Fitting a helical minibinder to a cytochrome b561 domain

How does a small protein hold on to a surface that offers few charges to pair with? The site on this cytochrome b561 domain-containing protein from Actinomycetota is mostly helical and rich in aromatic and aliphatic side chains, with scattered polar groups. A binder must cover the oily patches while accommodating the polar ones.

Target sequence: MLGKLHLLACWVLVVSNGVAGAWSLAAIRFPRLKNILLWRFTACAQIWVLVQVTLAATYLNAGEGKAESFHVFYGVLSAVTVAVLYSYRSQLSQHLHALYGWGGLFIMGLGIRALLLL

Starting binder sequence: GSVAIEALIIMTISMIDAMEKPVKFAKESDDDDEVTEKIGKAFIKLWILADYGAEIIEEEEEKEKNQ

Predicted structure:
């Protein structure tokens, strides 16, 4: 039950961040893709990462958890990536599509690796 | 435990370090394609490093189980 819910949450993370990343990189070449919906979707995808990590932490804190360290590693690293992207937002303000494009693909890659190592 | 935390700290420091070159280049140039390439190279290196970190964590957990 809980493992199945966790697996679904990981797939949502992979797909949403992958789509957000690909969309953002495509917008560099095709300016019509530069849209407020892109940034809203990206924000939702990254909030989902933080929600997933928070829920996992709550589960472990409830004392029922045995979490595989590689899953914790990838999950927390995804959340760290969200924070790092946000911190560079001002320094790379003219290149946000590049920053969030590659950042999204990176988070997707972390999620895929976490799923494959199951 | 502590191996995973160490790996996370290393990855965080590596991310900040890897972003130094793209950020510096972005301040000196308007070339969006080249900035994108440099950011991409940074994240590819970070992905490879993350994969290596996960392997180390898995190996340390196997040692603990076999002990």
């Amino acid at each position: 039950m809980l493992g199945k819910l966790h697996l679904l949450a990981c797939w949502v993370l992979v797909v949403s961040n992958g789509v957000a990343g690909a969309w953002s990189l495509a917008a560099i070449r095709f300016p019509r893709l530069k849209n407020i919906l892109l940034w809203r979707f990206t924000a939702c995808a990254q909030i989902w990462v933080l929600v997933q990590v928070t829920l996992a932490a709550t589960y472990l804190n409830a004392g029922e958890g045995k979490a595989e360290s590689f899953h914790v590693f990838y999950g927390v690293l995804s959340a760290v990536t969200v924070a790092v992207l946000y911190s560079y937002r001002s320094q790379l303000s003219q290149h946000l599509h590049a920053l969030y494009g590659w950042g999204g693909l990176f988070i997707m890659g972390l999620g895929i690796r976490a799923l494959l190592l199951l | 435990g502590s191996v995973a935390i160490e790996a996370l700290i290393i990855m965080t420091i590596s991310m900040i370090d890897a972003m130094e070159k793209p950020v510096k280049f972005a301040k000196e140039s308007d070339d969006d394609d080249e900035v994108t390439e440099k950011i991409g190279k940074a994240f590819i290196k970070l992905w490879i490093l993350a994969d290596y970190g996960a392997e180390i964590i898995e190996e340390e957990e196997e040692k603990e189980k076999n002990q």

The starting binder lays two helices against the site. Each variant is compared with the incumbent, the best design so far. All structures and outcomes here come from computational prediction, and none is measured.

Q: Does the variant with Met15Trp and Asp51Glu gain or lose predicted affinity?

A: It loses affinity. Met15, in the binder's first helix, reaches the target's Leu77, Thr81, Val84 and Phe106. Tryptophan gives up Leu77, and binder Thr12 slips off target Val80, so the rigid ring may fit poorly. In the second helix, Glu51 preserves aspartate's salt bridge to target Arg113. The starting design remains the incumbent.

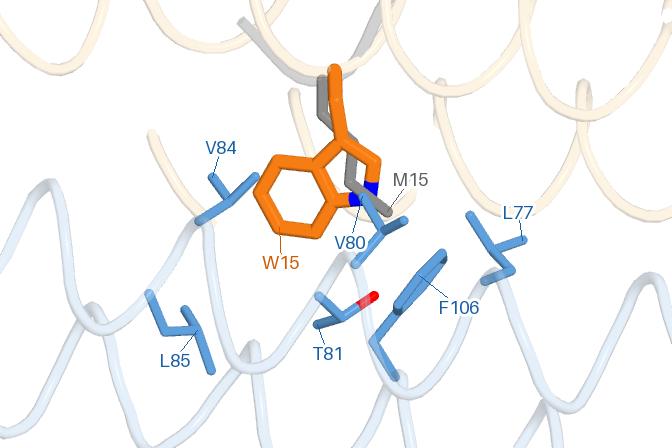
Met15Trp near target Leu77, Thr81, Val84 and Phe106, with the old side chain gray, the new one orange and target residues blue. In every panel, a dashed line is a polar contact in that particular model; the discussion ignores those that don't recur across predictions.

Q: Is the variant with Thr12Met and Phe43Met a predicted gain, a loss, or neutral?

A: Roughly neutral, and neither change is kept. Met12 touches target Val80 as threonine does. In the second helix, Phe43 lies against the target's Leu85, Trp102, Gly103 and Phe106, whereas methionine retains only the aromatic partners. A flexible, oily chain may be an adequate substitute, or the two changes may offset each other.

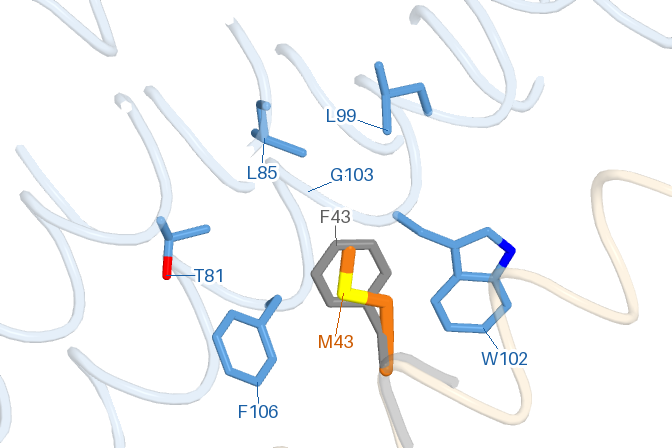
Phe43Met with target Leu85, Trp102, Gly103 and Phe106.

Q: Do Met15Trp and Asp32Ile strengthen or weaken the modelled complex?

A: They weaken it. Trp15 hydrogen-bonds to target Thr81 but abandons Leu77 and Phe106. Early in the second helix, isoleucine cannot make Asp32's hydrogen bond to target His95. Both variants containing Trp15 fare worse, which casts suspicion on the ring without isolating it.

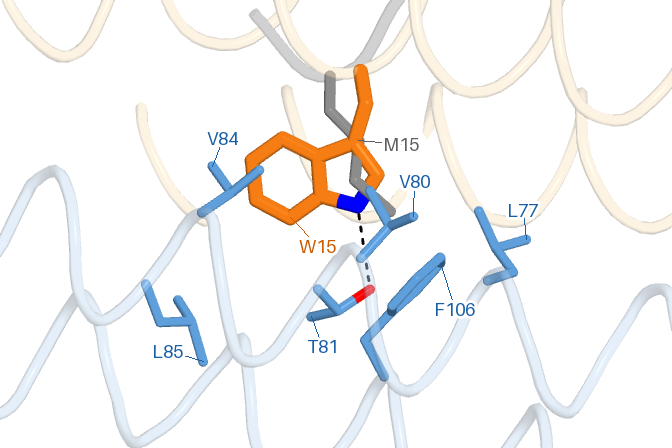
Met15Trp with target Leu77, Thr81, Val84 and Phe106.

Q: Is predicted binding diminished with Leu46Ala and Glu61Leu?

A: Yes, diminished. Both sit in the second helix. Ala46 still touches target Phe106, with less surface to offer than leucine. Glu61 hydrogen-bonds to the side chain and backbone of target Ser69, while leucine only grazes Ser69 and Phe70. Losing that polar attachment plausibly contributes.

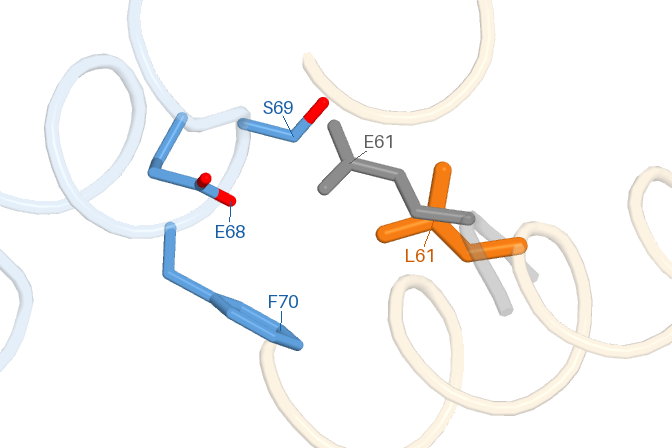
Glu61Leu with target Glu68, Ser69 and Phe70.

Q: Is predicted binding gained or reduced with Glu20Asp and Asp30Gly?

A: Neither; it is about the same, so the incumbent stays. Position 20, in the first helix, makes no steady contact with either acid. In the binder's loop, Asp30 brushes target Gln94 and His95, and glycine brushes only His95. There seems little here to lose.

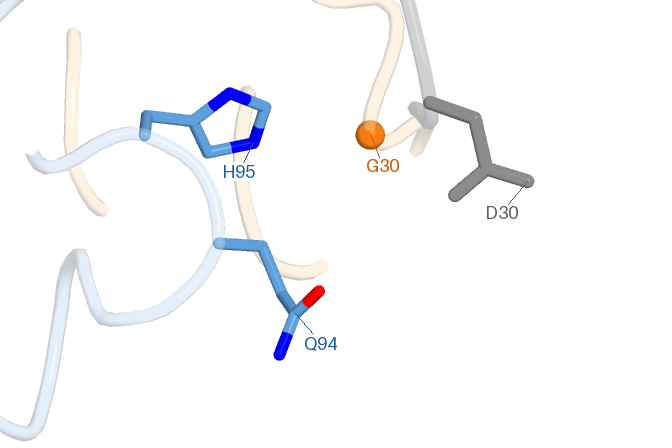
Asp30Gly with target Gln94 and His95.

Q: Should I expect Pro22Lys and Leu46Ala to boost binding?

A: No, expect a steep decline. Pro22, in the first helix, skims target Leu92, but lysine finds no stable partner. Ala46 again keeps target Phe106, while binder Met15 loses Val84 and Phe106. A charge near leucine and a smaller side chain at 46 may together loosen the oily contact.

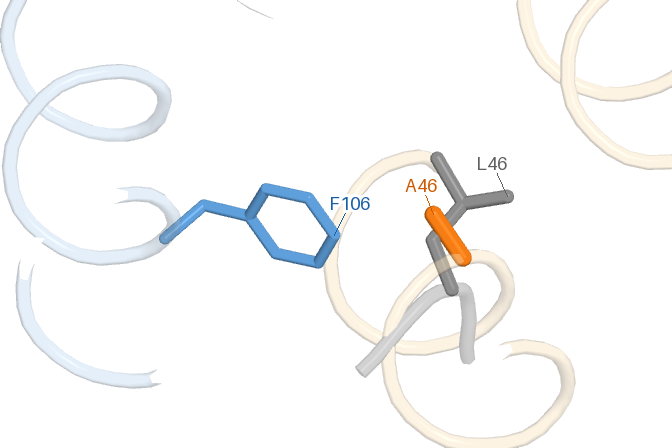
Leu46Ala with target Phe106.

Q: Does the variant with Ala26Ile and Phe43Leu gain or lose predicted affinity?

A: It loses affinity. Late in the first helix, Ile26 turns alanine's glancing contact with target Leu92 and His95 into a firmer one. Leu43 gives up target Leu85 and Gly103. Methionine loses the same partners with no clear penalty, so the contacts alone do not explain this decline.

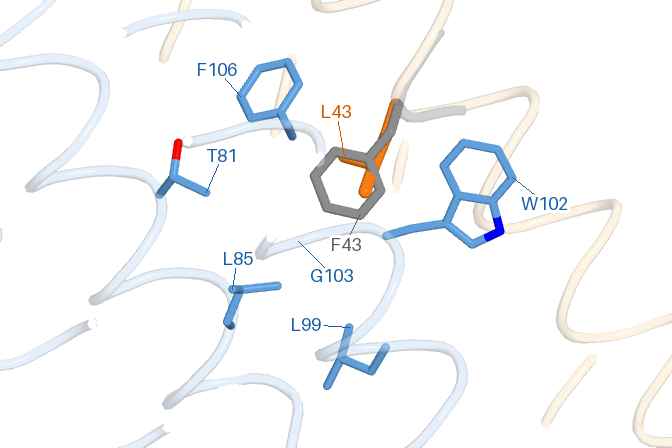
Phe43Leu with target Leu85, Trp102, Gly103 and Phe106.

Q: Would you label Asp51Trp with Ala54Asn a predicted gain, a loss, or neutral?

A: A loss. Trp51 lies against target Arg113 and Leu116 but cannot form a salt bridge. Further along the second helix, Ala54 nestles against target Phe73 and Tyr74, and the larger, polar asparagine moves to Leu117. Either the lost charge pairing or the lost aromatic contact could be responsible.

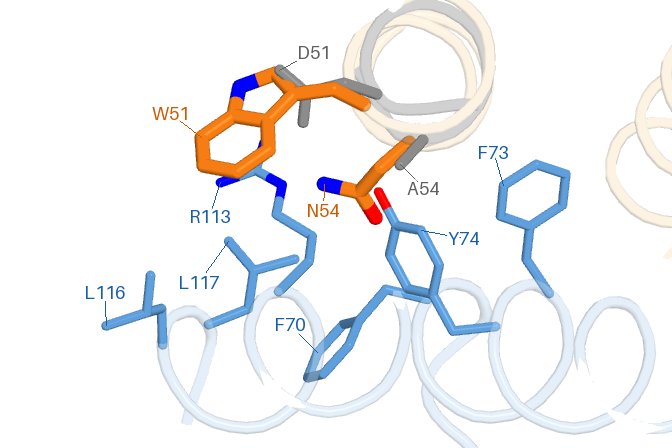
Asp51Trp and Ala54Asn with target Phe73, Tyr74, Arg113, Leu116 and Leu117.

Q: Do Leu8Gly and Ala50Val strengthen or weaken the modelled complex?

A: They weaken it. In the second helix, Val50 meets target Leu77, Phe106 and Leu110, which alanine scarcely reaches. In the first, Leu8 covers target Phe73, Val76 and Leu77. Glycine has no side chain to do that and tends to destabilize helices, which probably outweighs any benefit from valine.

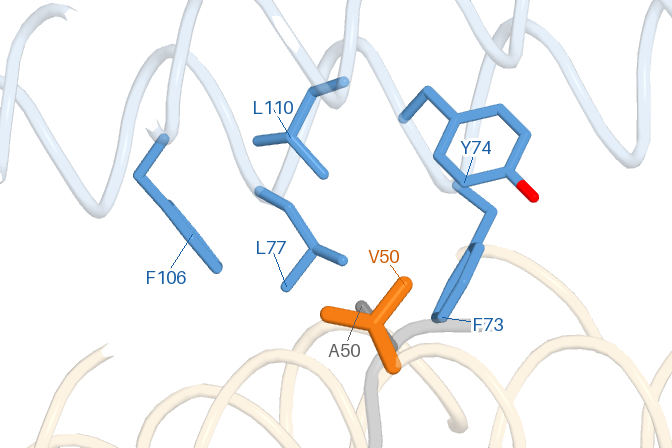
Ala50Val with target Leu77, Phe106 and Leu110.

Q: Is predicted binding diminished with Ile16Arg and Met19Arg?

A: Yes, greatly. In the incumbent's first helix, Met19 rests on target Tyr88 and Ile16 grazes it. With the arginines, the binder cannot be placed reliably, so there are no new contacts to interpret. Neighbouring positive charges probably suit this largely nonpolar patch poorly.

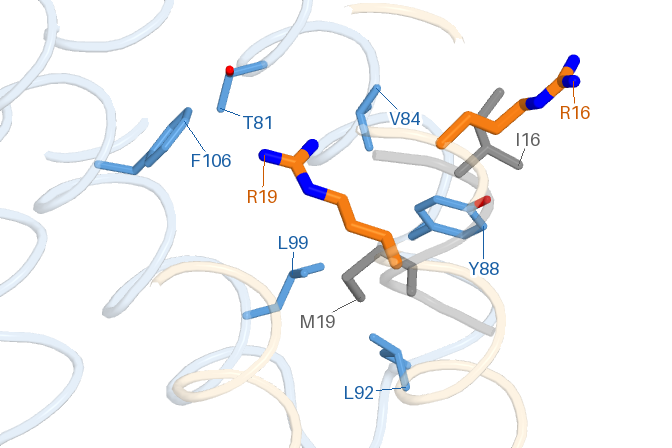
Ile16Arg and Met19Arg with target Val84, Tyr88 and Leu92.

Q: Is predicted binding gained or reduced with Asp33Leu and Ile57His?

A: Reduced. Both are in the second helix, where position 33 only skims target Ile28 before and after. Ile57 contacts target Ser69 and Phe73, but histidine shifts to Phe70. Binder Ala54 also loses Phe73, and Glu61 loses a hydrogen bond to Ser69, suggesting that the polar ring unsettles this end of the helix.

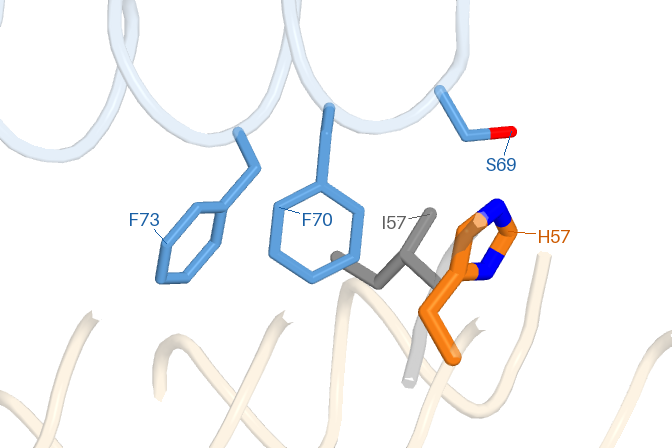
Ile57His with target Ser69, Phe70 and Phe73.

Q: Should I expect Ala7Asn and Val35Trp to boost binding?

A: No, expect a decline. Asn7, in the first helix, keeps alanine's contact with target Phe73 but sets a polar amide against the ring. In the second, Trp35 adds target Leu92 to valine's contact with His95. Binder Val23 loses Gln91 and Asp32 lies less closely against His95, so the added bulk may displace its neighbours.

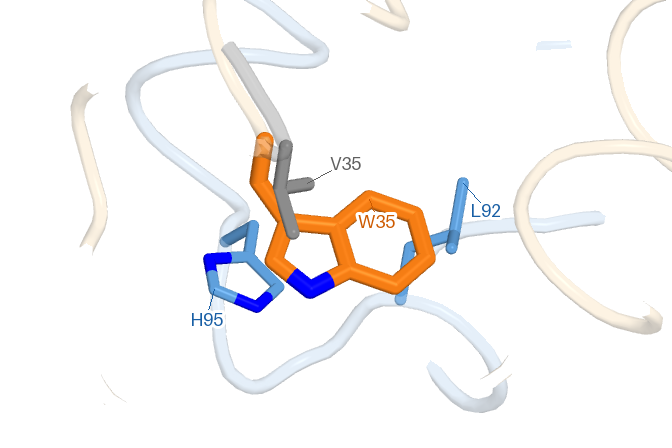
Val35Trp with target Leu92 and His95.

Q: Does the variant with Pro22Val and Gly53Leu gain or lose predicted affinity?

A: It gains affinity and becomes the incumbent, carrying both changes forward. Val22 settles against target Leu92, which proline only skims. In the second helix, Leu53 lightly touches target Phe73, where glycine makes no steady contact. Binder Glu20 also gains a hydrogen bond to target Tyr88, though Asp32 loses its bond to His95. Replacing proline and glycine may steady both helices, but the credit cannot be divided.

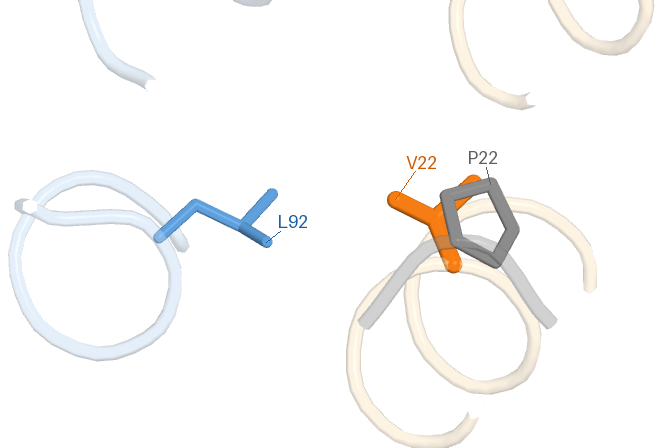
Pro22Val with target Leu92.

Q: Is the variant with Gly1Gln and Val22Ile a predicted gain, a loss, or neutral?

A: A loss. The binder's first residue grazes target Ser69 either way, and Ile22 meets target Leu92 as valine does. Binder Phe43 loses target Leu85, which could reflect a small shift, but the contacts offer no clear explanation.

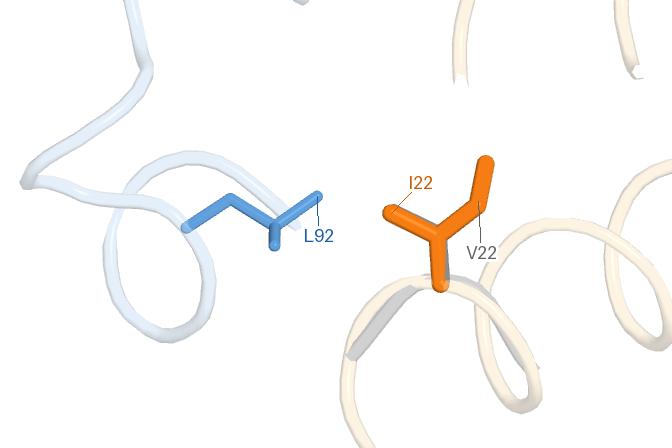
Val22Ile with target Leu92.

Q: Do Ile39Met and Asp51Glu strengthen or weaken the modelled complex?

A: Neither, to any clear degree, and they are not kept. In the second helix, Met39 retains isoleucine's contacts with target Ala98, Leu99 and Trp102 and adds Leu92, while binder Phe43 loses Leu85. Glu51 again pairs with target Arg113. Its apparent harmlessness here points further toward Trp15 as the trouble in the first variant.

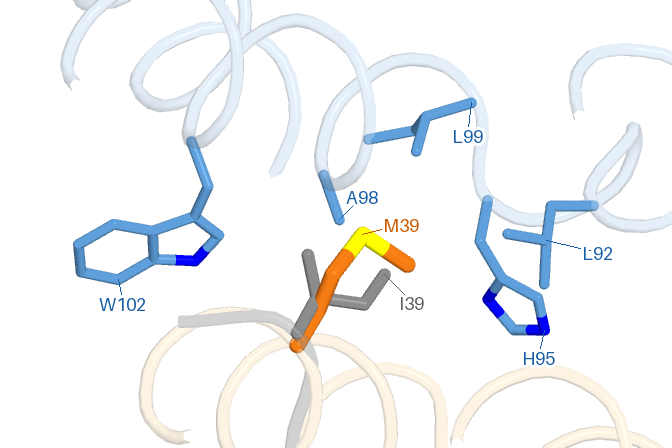
Ile39Met with target Leu92, Ala98, Leu99 and Trp102.

Q: Is predicted binding diminished with Trp47Phe and Lys65Arg?

A: No, it is enhanced, and both changes enter the new incumbent. In the second helix, Phe47 keeps tryptophan's contacts with target Phe106, Gly109 and Arg113 and adds Leu110, so the smaller ring may sit more snugly. Near the binder's end, Arg65 just reaches target Glu68, whereas lysine has no steady partner. Either change could contribute.

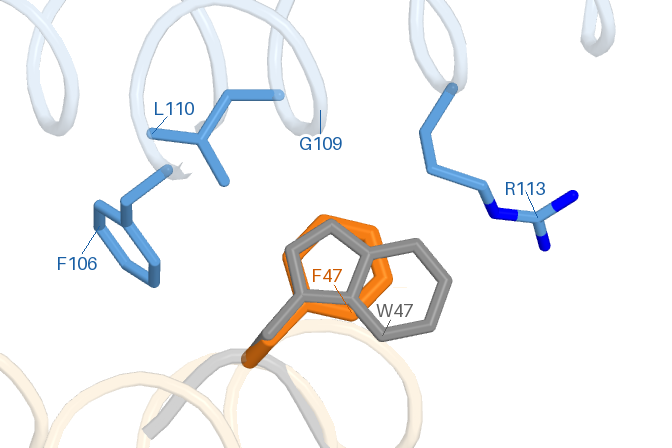
Trp47Phe with target Phe106, Gly109, Leu110 and Arg113.

Q: Is predicted binding gained or reduced with Phe47Trp and Glu61Lys?

A: Reduced. Restoring tryptophan forfeits target Leu110. Lys61 turns a like-charge approach to target Glu68 into a salt bridge, but surrenders glutamate's hydrogen bonds to Ser69. The result fits a preference for both Phe47 and Glu61, without separating them.

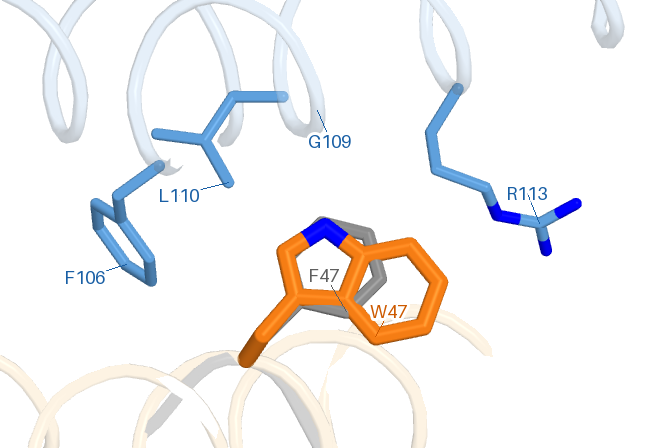
Phe47Trp with target Phe106, Gly109, Leu110 and Arg113.

The best design is therefore the incumbent carrying Pro22Val, Trp47Phe, Gly53Leu and Lys65Arg. It is predicted to bind far better than the start, with a confidently modelled interface.

Final binder sequence: GSVAIEALIIMTISMIDAMEKVVKFAKESDDDDEVTEKIGKAFIKLFILADYLAEIIEEEEEKERNQ

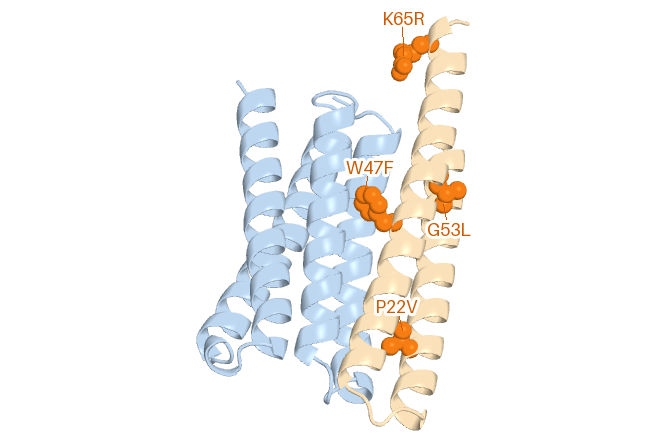
The whole final complex, with the target pale blue, the binder pale orange and side chains that differ from the start as orange spheres.

What does this target want? With changes tested in pairs, each preference is an inference, but the predictions favor nonpolar side chains of moderate size. On the binder's first helix, Ala7, Leu8 and Met11 cover the target's Phe73 region, Met15 meets Val84 and Phe106, and Met19, Val22 and Val23 cover Tyr88 and Leu92. On the second, Ile39, Phe43, Leu46 and Phe47 follow the target from Ala98 to Leu110, with methionine apparently tolerated at 39 and 43. Small Ala54 and aliphatic Ile57 sit against target Phe73.

The predictions also favor an acid at binder position 51 for target Arg113, and glutamate at 61 for target Ser69. They disfavor variants with tryptophan at binder positions 15, 35, 47 or 51, positive charges at 16, 19 or 22, polar replacements at 7, 54 or 57, or a shrunken side chain at 8 or 46. A new contact is not enough to recommend a change when it costs an established one.